Researcher: The target is a Tail Collar domain protein from Pseudomonadota: MDPILGMIALFSFPFQMEGWAPCDGRLLPIMQYQALYSLMGTTYGGDGQSTFGIPKMAAPAQGMSYQIALNGVYPQRA

The starting antibody Fv, with each chain numbered sequentially, is: VH: QVQLQQSGPELVRPGVSVKISCKGSGYTFTRYAMHWVKQSHAESLEWIGVIFTLVGRTNYNQKFKDKATMTVDISSSTAYLELARLTSEDSAIYYCARSPLTRAMFDYWGQGTLVTVSS VL: DIVMTQTPKFLLVSAGDKVTITCKASQSIGNYLTWYQQKPGQSPKLLIYYASKRHTGVPDRFTGSGYGTDFTFTISTVQAEDLAVYFCQQVSQFPYTFGGGTKVEIK

Folding the sequences together gives this model.
């Protein structure tokens, strides 16, 4: 089951999954993640030339993590 | 059979605006970015900007920020470039070019639209 | 903005010759460099992406190499139909920028 690109999910473990990133507010390079950038822009930071940010979301308990899908099915509009 | 079909040549006087169209066919329009490129002469290509067609998000080259406006109409699979307050320096061929979202490469280009600004 | 310096500006060659074109970026762009061919009266056509990857349908005689700031595009055995202007383009960050072009003419 492929994630939807940019999907945020809560996981019961703290390690970073392949194809996901923890929602820690980090900056990502636009060039490497252009599809995600097309959806989010600089809503969560970045310079909009080479970088953009992802949400910063504290986990509800120790040992958990919110993660955002960096790859996946490009969403469609209703 | 991906095709980008641009609107025809424009001959206009200084001070007016023009709107160029670029109709995409043979592919899912919202799954690709659309770029616009200005060619002033045979050895001068300038990137105007990109529009991400699903959301309508734009990034402009700062040089063209006050000159160019990019829009899309998803229902007709058409991208538009509007050029404001034309001067002779705006005379050029304008291309649309699509790019996959997974890698930045302009894999299909429109045929170009010649804009001539004459006094 | 990242400046792309493309050399030479002109090449006059014979059919069968090797053509070498270089692009130098004003700062590192990794491998985010694309090469285009524009034949007279036509739109640009994608040849090489990510510095060295040949686009579908592009003949083997067209190759690219480089990383960082120095990039090379080569036509190993130039043919008459290769008469065109060739452009490099960096796609590592906005605004995307092109080299000044290289016109290749065949004697």
């Amino acid at each position: 089951m492929d994630p939807i690109l940019g999907m945020i999910a809560l996981f019961s473990f703290p390690f970073q999954m392949e194809g996901w990133a923890p929602c820690d507010g980090r900056l990502l390079p636009i060039m490497q993640y252009q599809a995600l950038y097309s959806l989010m822009g600089t809503t969560y930071g970045g310079d909009g030339q080479s970088t953009f940010g992802i949400p910063k979301m504290a986990a509800p308990a120790q040992g958990m993590s919110y993660q955002i899908a960096l790859n996946g099915v490009y969403p469609q509009r209703a | 059979q991906v095709q980008l079909q641009q609107s025809g040549p424009e001959l206009v006087r200084p001070g007016v605006s023009v709107k160029i169209s670029c109709k995409g066919s043979g592919y899912t329009f919202t799954r690709y970015a659309m770029h616009w490129v200005k060619q002033s002469h045979a050895e001068s290509l300038e990137w105007i900007g990109v529009i991400f067609t699903l959301v309508g998000r734009t990034n402009y080259n700062q040089k063209f920020k006050d000159k160019a406006t990019m829009t899309v109409d998803i229902s007709s699979s058409t991208a538009y470039l509007e050029l404001a307050r034309l001067t002779s320096e705006d005379s050029a061929i304008y291309y649309c070019a699509r790019s996959p979202l997974t890698r930045a490469m302009f894999d299909y280009w429109g045929q170009g639209t010649l804009v001539t600004v004459s006094s | 903005d990242i400046v792309m310096t493309q050399t030479p500006k002109f090449l006059l060659v014979s059919a069968g010759d090797k053509v070498t074109i270089t692009c130098k970026a004003s700062q590192s762009i990794g491998n985010y460099l694309t090469w285009y061919q524009q034949k007279p009266g036509q739109s640009p056509k994608l040849l090489i992406y990510y510095a060295s990857k040949r686009h579908t349908g592009v003949p083997d005689r067209f190759t690219g190499s480089g990383y960082g700031t120095d990039f090379t595009f080569t036509i190993s055995t130039v043919q008459a139909e290769d008469l065109a202007v060739y452009f490099c383009q960096q796609v590592s960050q906005f605004p995307y920028t092109f080299g000044g072009g290289t016109k290749v003419e065949i004697k």

Modeller: All structures and effects on binding here are computed, and none is measured.

Researcher: The first trial is HC T30A + LC S92Q. HC Thr30 only grazes target Tyr74, and LC Ser92 grazes target Met31. What happens?

Modeller: Predicted binding is greatly reduced, so the starting design remains the running best. The variant has no reliable pose. Such faint original contacts don't explain the loss, and neither mutation can be singled out.

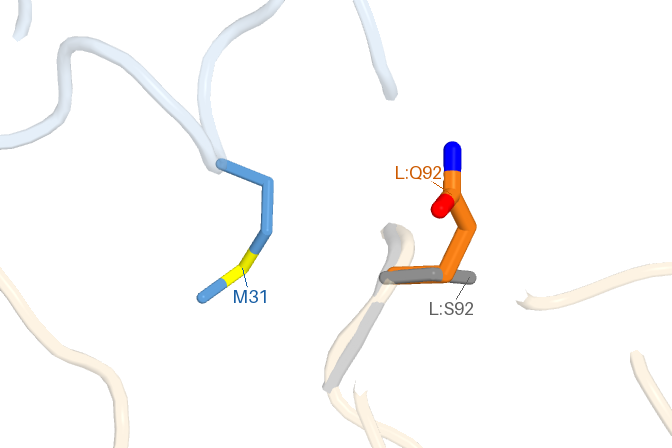
LC S92Q near target Met31, with the variant laid onto the earlier pose, the old side chain gray, the new one orange and target residues blue. Each close-up shows one of several predicted models, with close polar atoms joined by dashes; the discussion ignores those that don't recur across predictions.

Researcher: What about LC Y32F + LC F94R? Tyr32 rests on target Met31. Phe94, in CDR-L3, lies against target Ile30 and Gln49 and makes backbone hydrogen bonds to Gln49.

Modeller: This is a far poorer predicted binder and is dropped. Again the pose is uncertain. Replacing a packed ring with charged arginine could be costly, but the missing tyrosine hydroxyl may also matter.

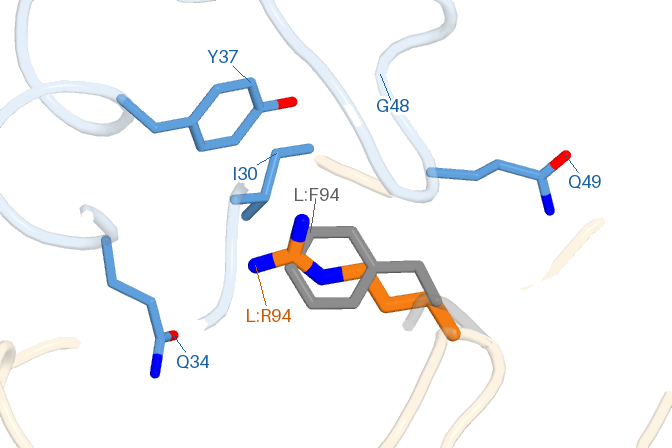
LC F94R with target Ile30, Gln34, Tyr37, Gly48 and Gln49.

Researcher: LC Y96K changes a CDR-L3 tyrosine that brushes target Met31 and Gln34. How does lysine fare?

Modeller: Predicted binding is essentially unchanged, so tyrosine stays. Lys96 and LC Phe94 now both pack against Met31, and the backbones of HC Pro100 and Leu101 hydrogen-bond to Gln34. HC Asn59 stops packing against target Tyr37. That loss, or the cost of a charge near methionine, may offset the gains.

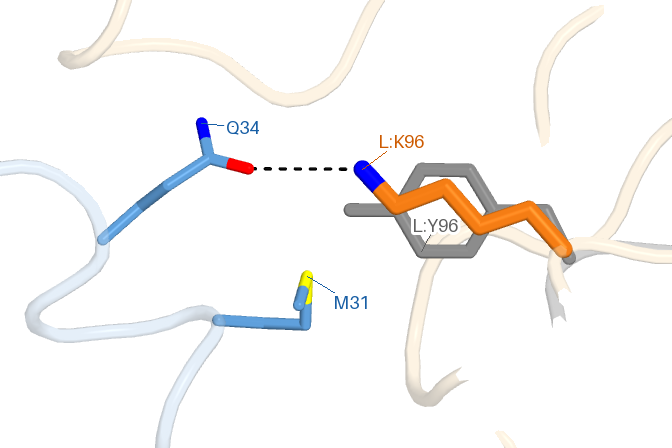
LC Y96K with target Met31 and Gln34.

Researcher: And LC Y96F, removing just the hydroxyl from that same lightly touching tyrosine?

Modeller: Predicted binding is improved, making this the running best. Phe96 settles against target Met31, as does LC Phe94. Methionine's flexible, nonpolar side chain suits aromatic faces, and a ring with no polar tip probably fits beside it more easily.

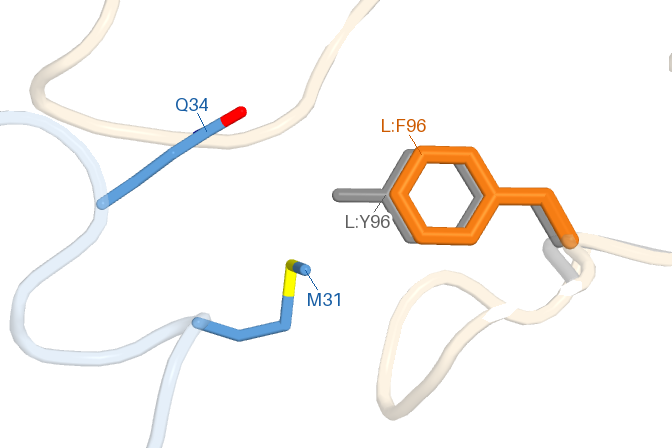
LC Y96F with target Met31 and Gln34.

Researcher: Next is HC R31P, in CDR-H1. In the running best, this arginine only skims target Tyr74 and Gln76.

Modeller: There is no real change in predicted binding, and arginine is kept. Proline still skims Tyr74 but no longer reaches Gln76. The long, charged side chain apparently contributes little here.

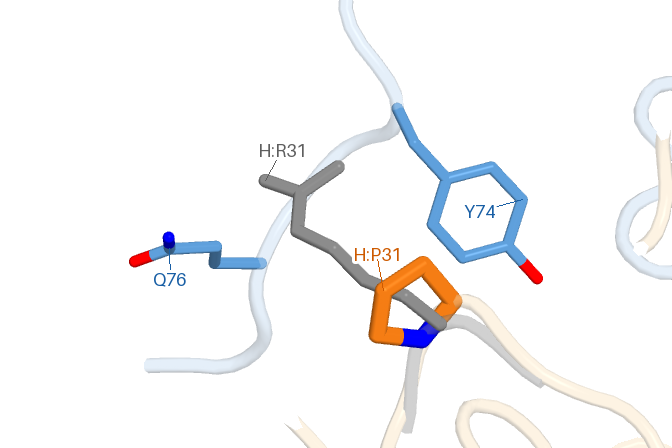
HC R31P with target Tyr74 and Gln76.

Researcher: HC F52L + HC L101F trades a ring between two loops. Phe52 covers target Gln34, Tyr37 and Ser38, while Leu101 contacts target Ala35 and Tyr74.

Modeller: The pair is a much poorer predicted binder and is discarded. Leu52 keeps Tyr37 and Ser38 but loses Gln34. Phe101 retains the old contacts and adds packing and backbone hydrogen bonds with Gln34. Elsewhere, HC Arg57 loses its hydrogen bond to the target Leu39 backbone, and HC Asn59 its packing on Tyr37. The swap may unsettle CDR-H2 on the target helix, though either mutation could be responsible.

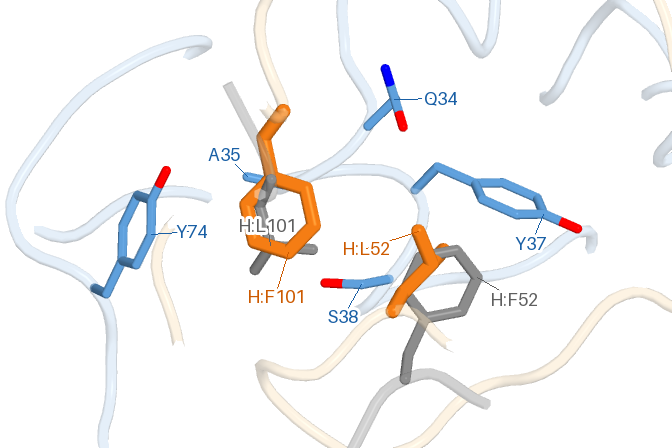
HC F52L + HC L101F with target Gln34, Ala35, Tyr37, Ser38 and Tyr74.

Researcher: Consider HC T53P + HC R57F, both in CDR-H2. Thr53 has no lasting target contact. Arg57 hydrogen-bonds to the backbone of target Ser38 and Leu39 and lies against Met40 and Gly41.

Modeller: That is a better predicted binder, and both mutations enter the running best. Phe57 gives up the hydrogen bonds and packs on Leu39, Met40 and Gly41, while Pro53 stays off the target. HC Leu101 gains contact with Ser38, although HC Asn59 and LC Phe94 stop packing on target Tyr37 and Gln49, respectively. The end of this helix may prefer nonpolar cover, and proline may stiffen the binder loop, but their contributions can't be separated.

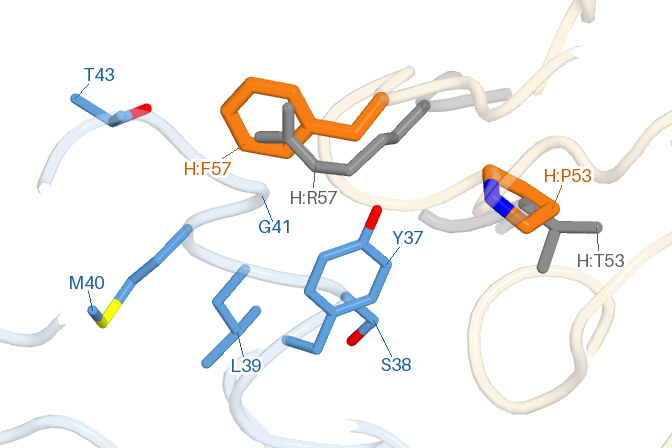
HC T53P + HC R57F with target Tyr37, Ser38, Leu39, Met40, Gly41 and Thr43.

Researcher: What does HC N59H do? Asn59 hydrogen-bonds to target Tyr37 and the backbone of target Gly48.

Modeller: It sharply reduces predicted binding, so asparagine stays. Histidine keeps the Gly48 bond and, along with LC Phe94, packs against target Gln49, but the Tyr37 bond disappears. A compact amide seems able to bridge the helix and loop in a way the bulkier ring cannot.

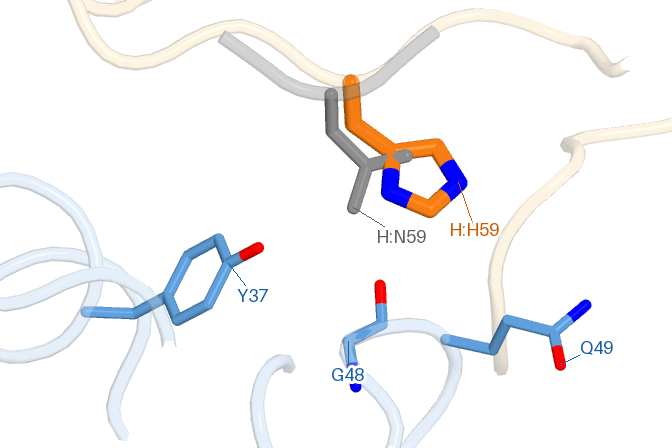
HC N59H with target Tyr37, Gly48 and Gln49.

Researcher: Now take HC P100L + LC F96Y. Pro100, in CDR-H3, hardly touches target Gln34, and Phe96 sits against target Met31.

Modeller: Predicted binding is reduced, and neither is kept. Leu100 remains marginal, while Tyr96 contacts Met31 and hydrogen-bonds to Gln34. HC Leu101 gains a backbone bond to target Ala35 but leaves Ser38, and LC Phe94 trades packing on Met31 for target Gln49. This fits the earlier preference for phenylalanine at LC 96, though removing proline could also loosen CDR-H3.

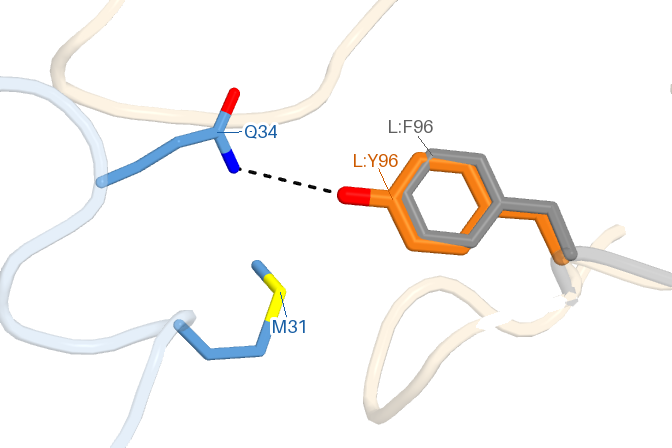
LC F96Y with target Met31 and Gln34.

Researcher: HC N59V returns to the asparagine linking target Tyr37 and Gly48. How does valine compare?

Modeller: It gives a poorer predicted binder, though the drop is smaller than with histidine, and asparagine is retained. Valine packs on Tyr37 but its side chain can make neither hydrogen bond. LC Phe94 gains packing and a backbone bond with target Gln49, apparently too little to compensate. Both replacements lose the Tyr37 bond, which suggests it matters.

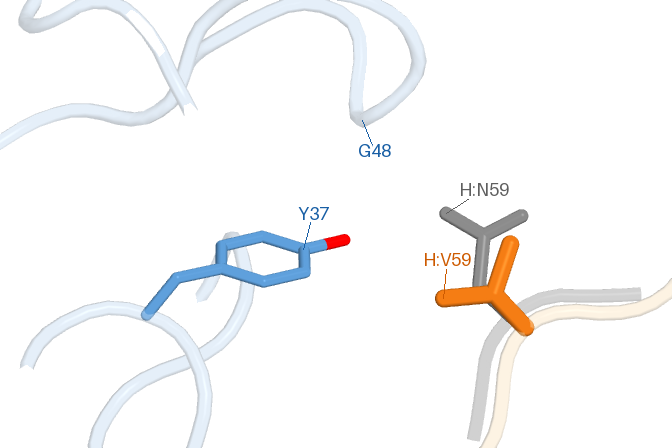
HC N59V with target Tyr37 and Gly48.

Researcher: Then comes HC L54A + LC S92R. Leu54 lies against target Tyr74, Pro75 and Arg77, with a backbone hydrogen bond to Arg77. Ser92 just brushes target Met31.

Modeller: Predicted binding is about the same, so the running best stands. Ala54 keeps Tyr74 and a backbone bond to Arg77, while Arg92 only skirts Met31 and target Ser50. HC Val55 shifts from target Leu39 to Ser38, which HC Phe57 also picks up, and HC Ile74 reaches target Gln76. HC Leu101 loses target Ala35 and Ser38. These rearrangements may compensate for the smaller side chain, or the two mutations may offset each other.

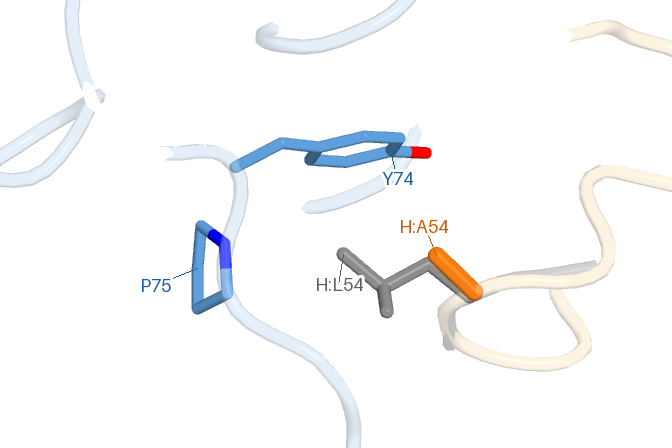
HC L54A with target Tyr74 and Pro75, with the old binder laid onto the new pose.

Researcher: What about LC S92D alone, at that serine on the fringe of target Met31?

Modeller: Predicted binding is effectively unchanged, and serine stays. Aspartate touches Met31 just as faintly. With either charge accommodated, this looks like a peripheral position. That casts some suspicion on HC T30A in the first trial, but glutamine was never tried alone.

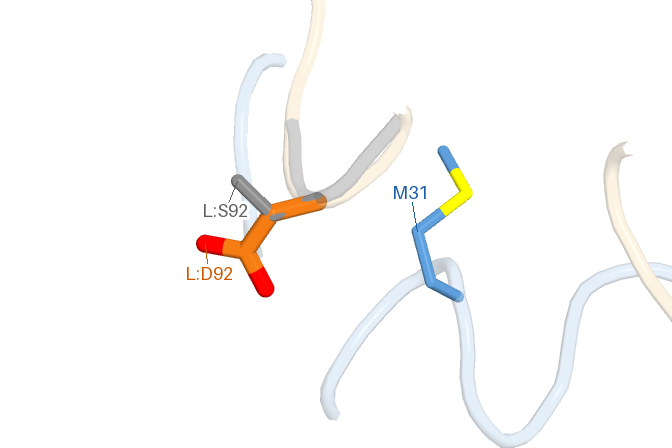
LC S92D with target Met31.

Researcher: LC F94W enlarges the ring that now contacts target Ile30, Met31 and Tyr37. Its backbone also hydrogen-bonds to that of target Gln49.

Modeller: Predicted binding is reduced by a wide margin, so phenylalanine is kept. Tryptophan touches the same three side chains, but the backbone bond is gone. So are the hydrogen bond from HC Asn59 to Tyr37 and the contacts of HC Leu101 with target Ser38 and LC Gln93 with target Ser50. The larger ring probably pushes its neighbours out of place.

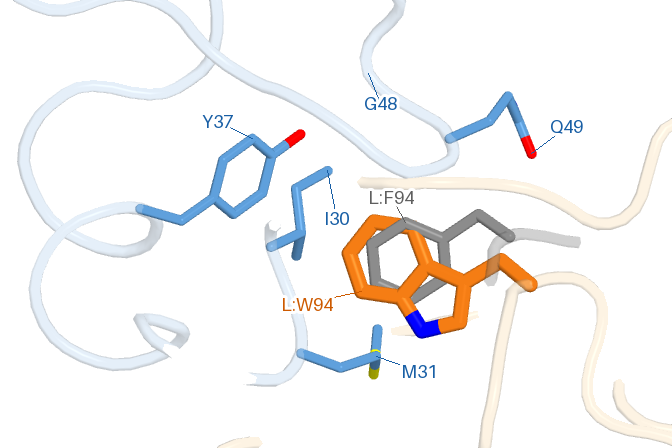
LC F94W with target Ile30, Met31, Tyr37, Gly48 and Gln49.

Researcher: HC F57I replaces the ring resting on target Leu39, Met40 and Gly41. What follows?

Modeller: Isoleucine improves predicted binding and joins the running best. It keeps Met40 and Gly41, loses Leu39, and adds target Tyr37 and Ser38. Both side chains are nonpolar, so shape is the likely difference, with a short, branched group nestling better against the end of the helix.

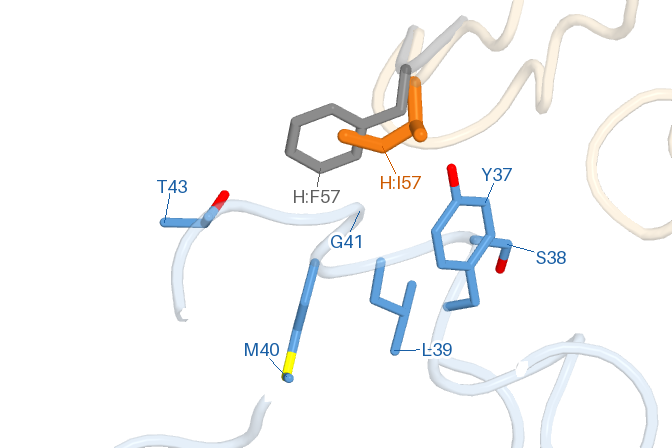
HC F57I with target Tyr37, Ser38, Leu39, Met40, Gly41 and Thr43.

Researcher: And HC A104L? This CDR-H3 alanine is only in passing contact with target Met31 and Gln34.

Modeller: Predicted binding holds level, and alanine stays. Leu104 packs against Met31, the backbones of HC Pro100 and Leu101 hydrogen-bond to Gln34, and Leu101 also packs there. The contacts don't explain why these additions bring no gain.

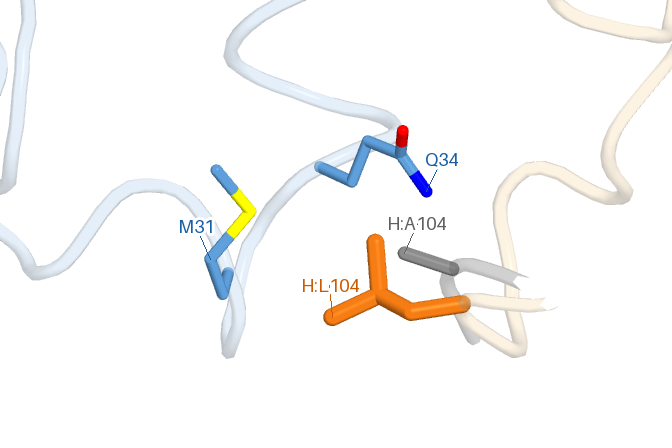
HC A104L with target Met31 and Gln34.

Researcher: Which design is best overall?

Modeller: The one carrying HC T53P + HC R57I + LC Y96F. It is a far better predicted binder than the start, with a confidently modelled interface: VH: QVQLQQSGPELVRPGVSVKISCKGSGYTFTRYAMHWVKQSHAESLEWIGVIFPLVGITNYNQKFKDKATMTVDISSSTAYLELARLTSEDSAIYYCARSPLTRAMFDYWGQGTLVTVSS VL: DIVMTQTPKFLLVSAGDKVTITCKASQSIGNYLTWYQQKPGQSPKLLIYYASKRHTGVPDRFTGSGYGTDFTFTISTVQAEDLAVYFCQQVSQFPFTFGGGTKVEIK

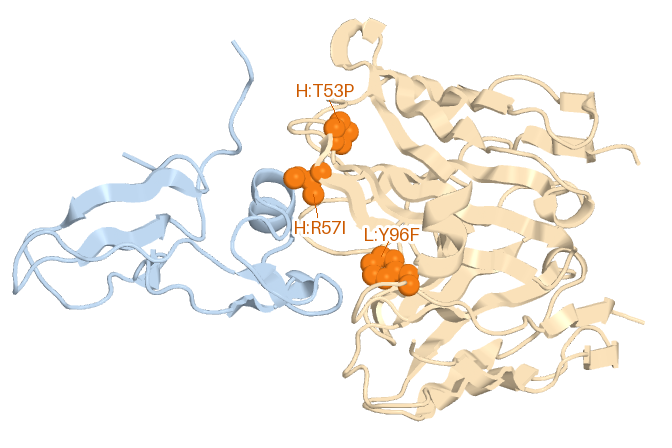
The final complex, with the target pale blue, the binder pale orange and side chains that differ from the start as orange spheres.

Researcher: So what does this target want from a binder?

Modeller: The predictions favor well-fitted nonpolar side chains along the target's helical stretch from Ile30 to Met40. Met31 is surrounded by LC Tyr32, Phe94 and Phe96, with phenylalanine preferred to tyrosine or lysine at 96. At the far end, HC 57 does best with isoleucine, in designs that also carry HC Pro53.

They also favor a precise polar link to the adjoining target loop: HC Asn59 bridging Tyr37 and Gly48, and the LC Phe94 backbone pairing with Gln49. HC Phe52, Val55 and Leu101 complete the cover of the helix, and HC Leu54 reaches the target's Tyr74 loop, though none of these four was varied alone. HC 31 and LC 92 appear more forgiving.

The predictions argue against tryptophan at LC 94, histidine or valine at HC 59, and exchanging phenylalanine and leucine between HC 52 and 101. Extra hydrogen bonds to target Gln34 never accompany a predicted gain, so preserving the fit around Met31 and Tyr37 looks more valuable than adding contacts.